Designing a nanobody against a frog pyrin domain protein

The target is a pyrin domain-containing protein from Xenopus tropicalis. The binding site spans a helical surface, a neighboring loop and the C-terminal tail. The binder is a nanobody of 118 residues.

Target sequence: MGKTTWDALVLTLGNLPPEKFIMFKGKLNNFNVPGINRVTRSELEGKSVIDVADLLIRRYTKAKGIQVTLMVLAEIGEREACEELREALKGVEDYNEPMETADSMR

Starting nanobody: QVQLVESGGGLVQAGGSLRLSCAASGSLFSFLNVGWYRQAPGKQRDFLAVISFVGRTKYADSVKGRFTISRDNAKNTAYLQMNSLKVEDTAVYYCAANSLLESDEVYWGQGTQVTVSS

Predicted structure:
């Protein structure tokens, strides 16, 4: 039985102090990825860690949702949370990074 | 934008080892996937190894067991450890990097020459 991307996101975001989770949502609201609709304030207001983890996967897909999460965590000064997420993902296999296919680099 | 600079190439006898370095400029290194490629004269560029932004690795069958890719995010550097080198490993070695969140741009280094003598 392996862990999922969802499990790693929930664990990491759930370990944030409450004020840092509020900052996370605020930063996510202002985070832009070309070609993907920005996450709005209304989509984040009142949402739990579980809801936000679901939203990250639904909006960005698993691989991109992970990278968005890492970048937002770094922006709010949560370096330890970034490292915890990277560690949690070592055992996770329910997503593929595009670069894992050798030809996509060309 | 990211600039990549390879180093560590040179002349080595068959059976020997080299470690290549790929140093990245800028603050985005820890979010990049990094790969190593090589190209011998008159041949196509070959994939060797990749390490993802979370540290997962993949290798071409031709180098599996001999080459090891790694990264040190604190130093903005990726490495390729090459052991049991053969004459046919002679080539220019390139590192390359991309981010999932940018357009499909791949950043390439300038290359470093590796020459394996018998």
């Amino acid at each position: 039985m392996g862990k999922t991307t969802w499990d790693a996101l929930v664990l990491t975001l759930g370990n944030l102090p409450p004020e840092k989770f509020i900052m996370f949502k605020g930063k996510l609201n202002n985070f832009n990825v070309p070609g993907i609709n920005r996450v709005t304030r209304s989509e984040l207001e009142g949402k739990s860690v579980i809801d936000v983890a679901d939203l990250l996967i639904r909006r960005y897909t698993k691989a991109k949702g992970i990278q968005v999460t890492l970048m937002v965590l770094a922006e709010i000064g949560e370096r330890e949370a970034c490292e915890e997420l990277r560690e949690a993902l070592k055992g996770v296999e329910d997503y593929n990074e595009p670069m894992e296919t050798a030809d996509s680099m060309r | 934008q990211v600039q990549l600079v390879e180093s560590g190439g040179g002349l080595v006898q068959a059976g020997g080892s080299l470690r290549l370095s790929c140093a990245a400029s800028g603050s985005l290194f820890s979010f990049l996937n990094v790969g190593w490629y090589r190209q011998a004269p008159g041949k196509q560029r070959d994939f060797l190894a990749v390490i993802s932004f979370v540290g997962r690795t993949k290798y071409a069958d031709s180098v599996k067991g001999r080459f090891t890719i790694s990264r040190d995010n604190a130093k903005n550097t990726a490495y390729l450890q090459m052991n049991s080198l053969k004459v046919e490993d002679t080539a220019v070695y390139y590192c390359a990097a991309n981010s999932l969140l940018e357009s499909d741009e791949v950043y390439w280094g300038q290359g470093t020459q590796v020459t394996v003598s018998s």

Positions are counted sequentially along each chain, without an antibody numbering scheme. All structures and outcomes here come from computer predictions, and none is measured. Each mutant is compared with the parent sequence, meaning the best design so far.

1. For V to I at position 34 together with L to K at position 100, the model expects binding to fall sharply. In the parent, V34 in CDR1 has no stable contact, while L100 in CDR3 rests on target A63. The mutant cannot be placed reliably. A charge may suit this nonpolar contact poorly, but either mutation could be responsible.

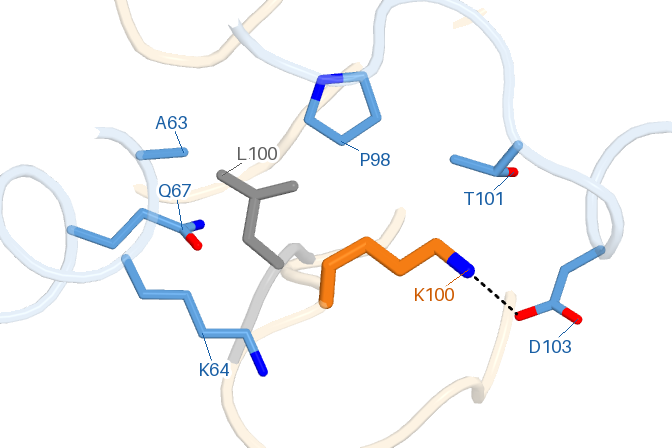
L to K at position 100 near target A63, K64 and Q67, with the old side chain gray, the new one orange and target residues blue. Each close-up shows one of several predicted models, with close polar atoms joined by dashes; the description keeps to bonds found in a majority of the models.

2. According to the prediction, the mutant with S to Y at position 52 binds far worse than the parent. This CDR2 serine makes no lasting contact, and with tyrosine the complex becomes uncertain. There may be too little room for a ring.

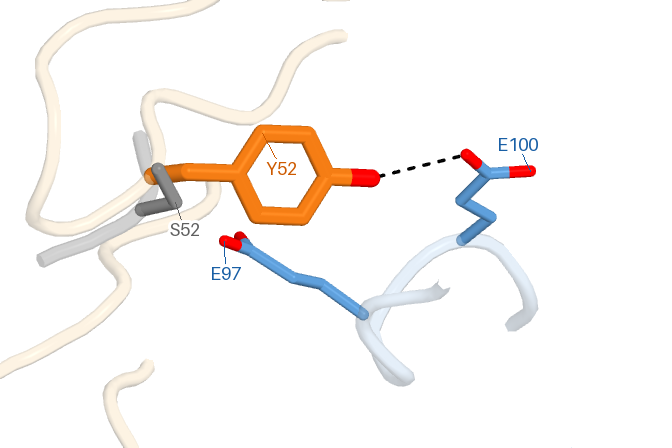
S to Y at position 52, with target E97 and E100.

3. L to I at position 28 with V to M at position 34 is a predicted loss for binding. Both lie in CDR1, where L28 only grazes target M71 and V34 has no regular partner. No trustworthy complex emerges, so contacts cannot explain the loss.

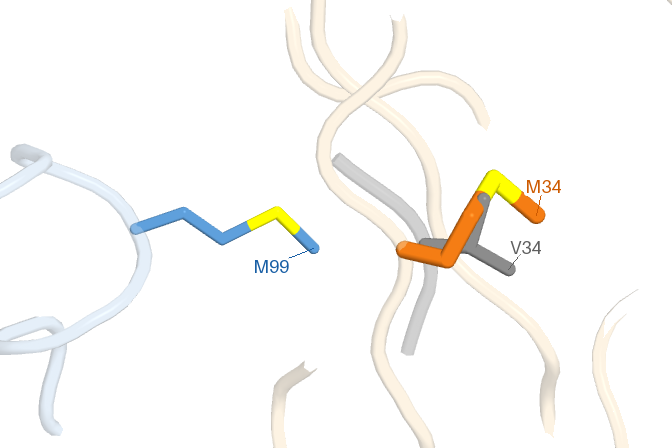
V to M at position 34, with target M99.

4. In this binder, L to Y at position 28 with S to D at position 52 leaves predicted binding about the same. Y28 gives up the faint contact with target M71, D52 brushes target Y95, and framework Y37 loses target R106. These changes seem minor or offsetting, and the parent stays.

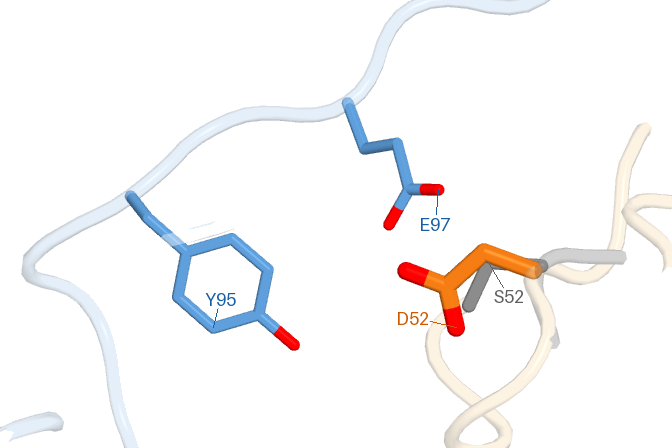
S to D at position 52, with target Y95 and E97.

5. Taken on its own, A to L at position 96 appears binding-neutral in the model. At the base of CDR3, leucine packs against target M105, which alanine only skims. The added contact brings no clear benefit and is not kept.

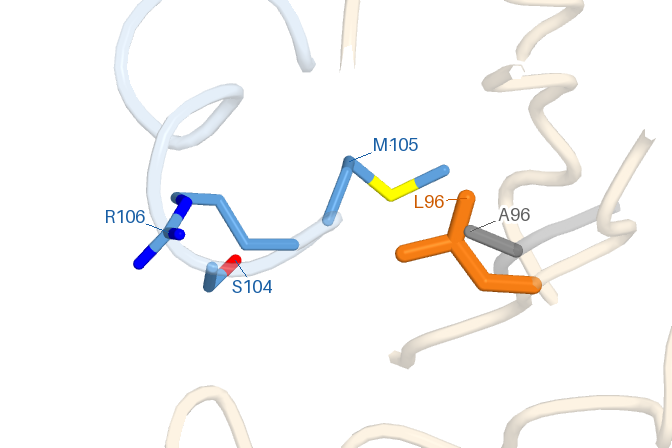
A to L at position 96, with target S104, M105 and R106.

6. With R to F at position 56, predicted binding improves greatly. The CDR2 arginine hydrogen-bonds to the backbone of target Y95, whereas phenylalanine packs against target K90, Y95 and E97. A ring plausibly suits the tyrosine and the carbon stems of the charged residues. Binder F31 also gains target A74, binder V54 gains target Y95, and binder L100 forms a backbone hydrogen bond with target Q67, although binder Y37 loses target R106. This mutant becomes the parent sequence.

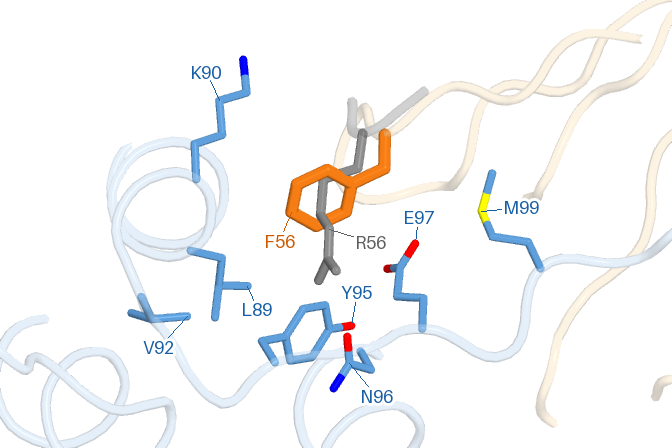
R to F at position 56, with target K90, Y95, E97 and M99.

7. For F to L at position 56 together with L to T at position 101, the model expects binding to fall steeply. L56 holds none of the ring's contacts. In CDR3, L101 lies against target F31, V33, K64, Q67 and V68. Threonine keeps only V33 and Q67, adding hydrogen bonds to the latter. These apparently cannot offset the packing lost at both positions.

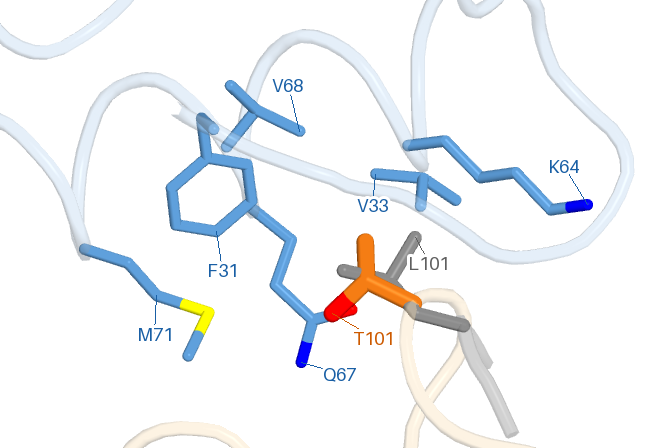
L to T at position 101, with target F31, V33, K64, Q67 and V68.

8. According to the prediction, the mutant with S to P at position 103 binds much worse than the parent. This CDR3 serine has no stable contact, and proline just reaches target S104. Binder L101 gains a backbone hydrogen bond to target Q67, but binder S99 loses its bond to that residue and binder V54 loses target Y95. Proline's restricted backbone may distort the loop.

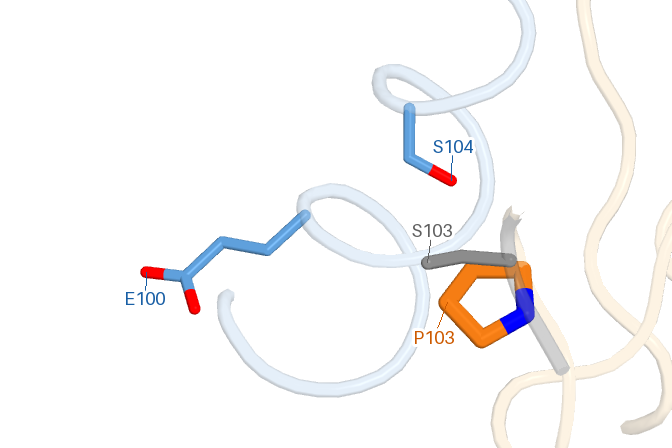
S to P at position 103, with target E100 and S104.

9. F to Y at position 56 with N to D at position 98 is a large predicted loss for binding. Y56 keeps target Y95 but loses K90 and E97. In CDR3, D98 loses the asparagine's light contacts with target E100 and M105. The hydroxyl may displace the ring, or the new charge may be repelled by the acidic tail; this pair cannot tell us which.

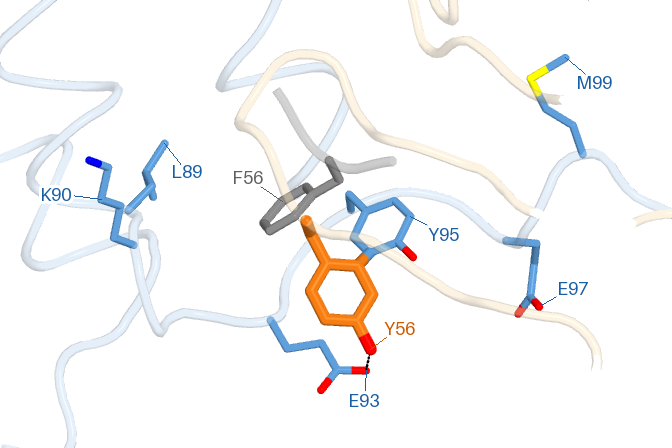
F to Y at position 56, with target K90, Y95 and E97.

10. In this binder, S to Y at position 30 reduces predicted binding. The CDR1 serine bonds to target R86 through both backbone and side chain. Tyrosine instead packs against target C82, E83 and R86 and hydrogen-bonds to E83, while binder F31 loses target A74. Despite its new contacts, the bulkier residue may unseat the loop.

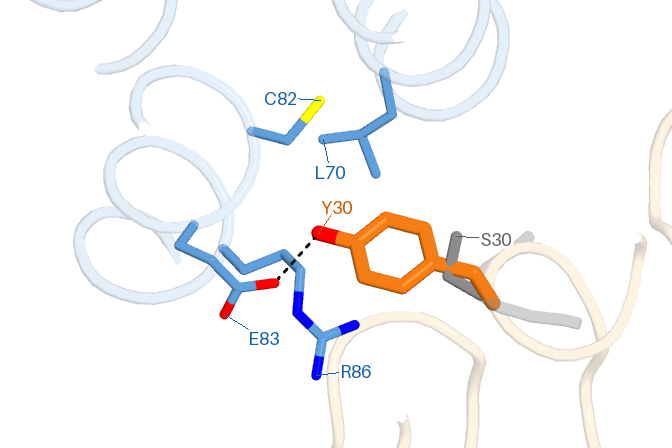
S to Y at position 30, with target C82, E83 and R86.

11. Taken on its own, E to D at position 102 appears to favor binding in the model. Neither acid at this CDR3 position makes a steady contact, and binder S30 even loses its side-chain bond to target R86. The contacts do not explain the gain, but D102 joins F56 in the parent sequence.

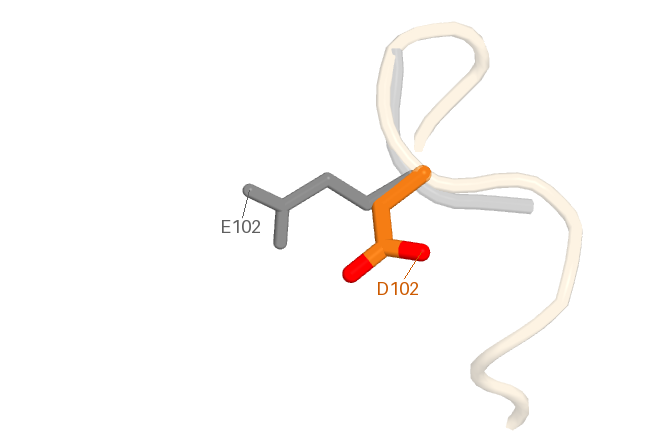
E to D at position 102, with no target residue close enough to draw.

12. With F to I at position 53 and L to I at position 101, predicted binding weakens. In CDR2, F53 covers target I66, Q67 and L70, of which isoleucine keeps only Q67. I101 loses target V68, and binder V54 loses target Y95. There are gains too, including backbone hydrogen bonds from I53 to target E97 and from I101 to target Q67, but the lost hydrophobic packing seems to matter more.

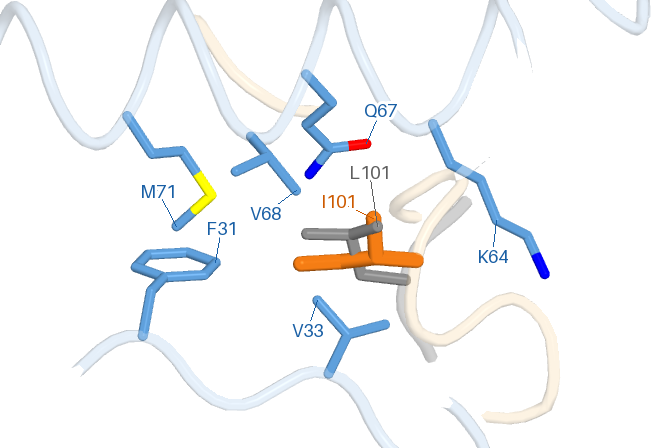
L to I at position 101, with target F31, V33, K64, Q67 and V68.

13. For F to Y at position 31 together with L to F at position 100, the model expects binding to drop heavily. In the parent, binder F31 in CDR1 lies on target Q67, L70, M71 and A74, while L100 touches target A63 and P98. The mutant's placement is unreliable. A hydroxyl on a largely nonpolar patch, or extra bulk at 100, could be the cause.

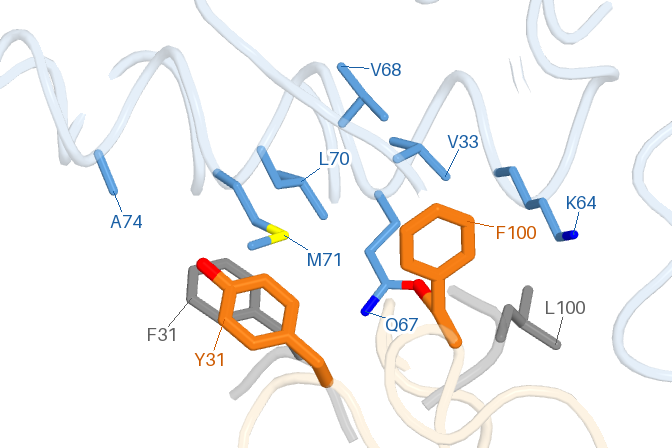
F to Y at position 31 and L to F at position 100, with target K64, Q67, L70, M71 and A74.

14. According to the prediction, the mutant with L to P at position 100 binds far worse than the parent. Leucine packs against target A63 and P98, and its backbone hydrogen-bonds to target Q67. Proline merely rests against Q67. It has less reach and no backbone NH, which may account for both kinds of lost contact.

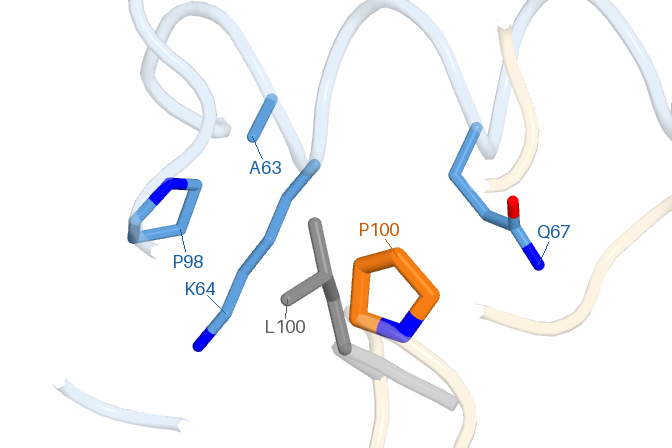
L to P at position 100, with target A63, Q67 and P98.

15. V to M at position 50 with S to L at position 52 is a major predicted loss for binding. In the current parent's CDR2, V50 touches target M99 and S52 hydrogen-bonds to target E97. The mutant yields no dependable complex. Crowding against the tail would agree with the tyrosine result at 52, although M50 may contribute.

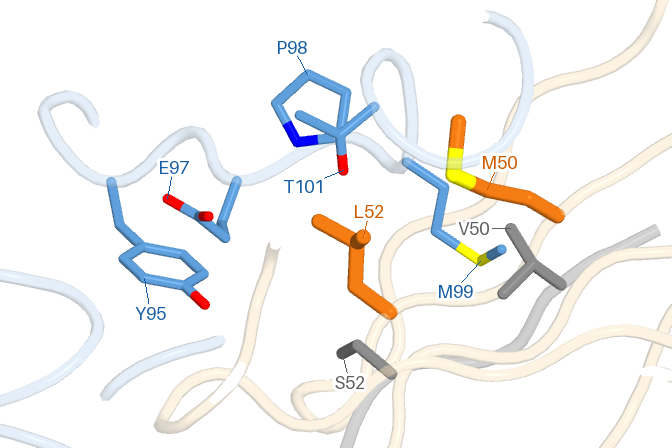
V to M at position 50 and S to L at position 52, with target E97, P98 and M99.

16. In this binder, S to G at position 52 with S to L at position 99 boosts predicted binding. G52 gives up the bond to target E97, but the backbones of binder F53 and V54 now bond to it, and binder N33 bonds to the backbone of target P98. In CDR3, L99 trades a hydrogen bond to target Q67 for packing on Q67 and M71. Glycine may let the tail approach while leucine covers the helix. Neither is tested alone, and both enter the parent sequence.

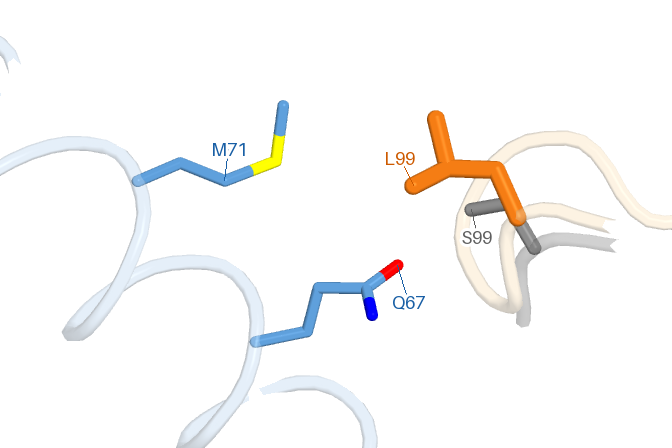
S to L at position 99, with target Q67 and M71.

17. Taken on its own, F to T at position 31 appears to disfavor binding in the model. Threonine keeps the backbone hydrogen bond to target Q67 and the contact with M71, but loses L70 and A74. It is probably too small to cover this hydrophobic patch, and the parent stays.

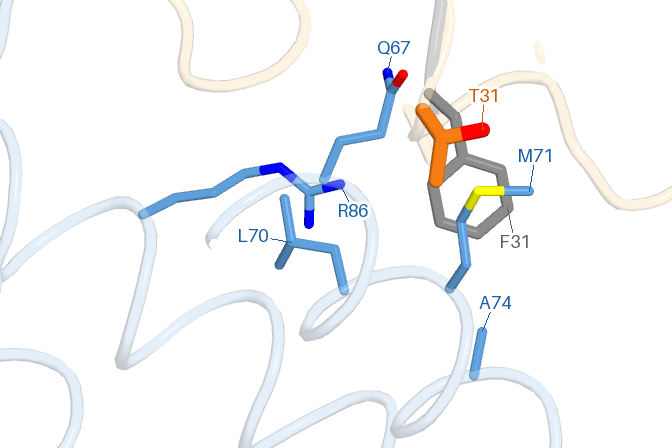
F to T at position 31, with target Q67, L70, M71 and A74.

The best design is mutant 16, which carries G52, F56, L99 and D102. It is predicted to bind far better than the starting nanobody, and its interface is modelled with confidence.

Final nanobody: QVQLVESGGGLVQAGGSLRLSCAASGSLFSFLNVGWYRQAPGKQRDFLAVIGFVGFTKYADSVKGRFTISRDNAKNTAYLQMNSLKVEDTAVYYCAANLLLDSDEVYWGQGTQVTVSS

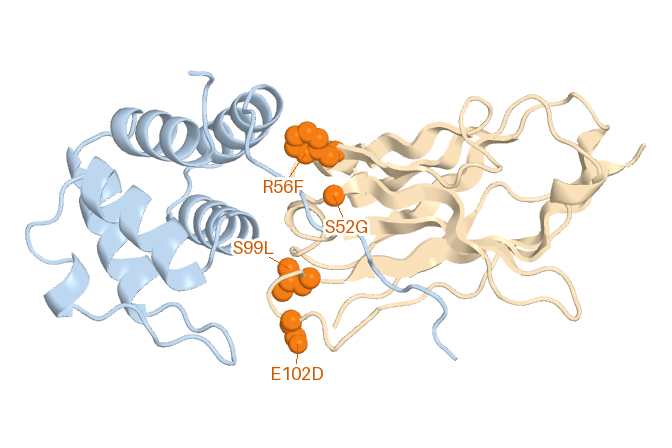
The final complex, with the target pale blue, the binder pale orange and the side chains that differ from the start as orange spheres.

The predictions favor hydrophobic coverage of the helix around target Q67, with phenylalanine at binder positions 31 and 53 and leucine at 99, 100 and 101. Backbone hydrogen bonds to target Q67, R86 and E97 accompany this packing. Against target K90, Y95 and E97, they favor phenylalanine at binder position 56, the clearest single gain. They also prefer small residues at binder positions 30 and 52 and, for reasons the contacts do not reveal, aspartate at 102. The evidence for 52, 53, 99 and 101 rests partly or wholly on paired mutations.

The predictions argue against proline at binder positions 100 and 103, bulk at 30 and 52, and smaller or more polar replacements for the main hydrophobic side chains. A new contact alone does not ensure better predicted binding.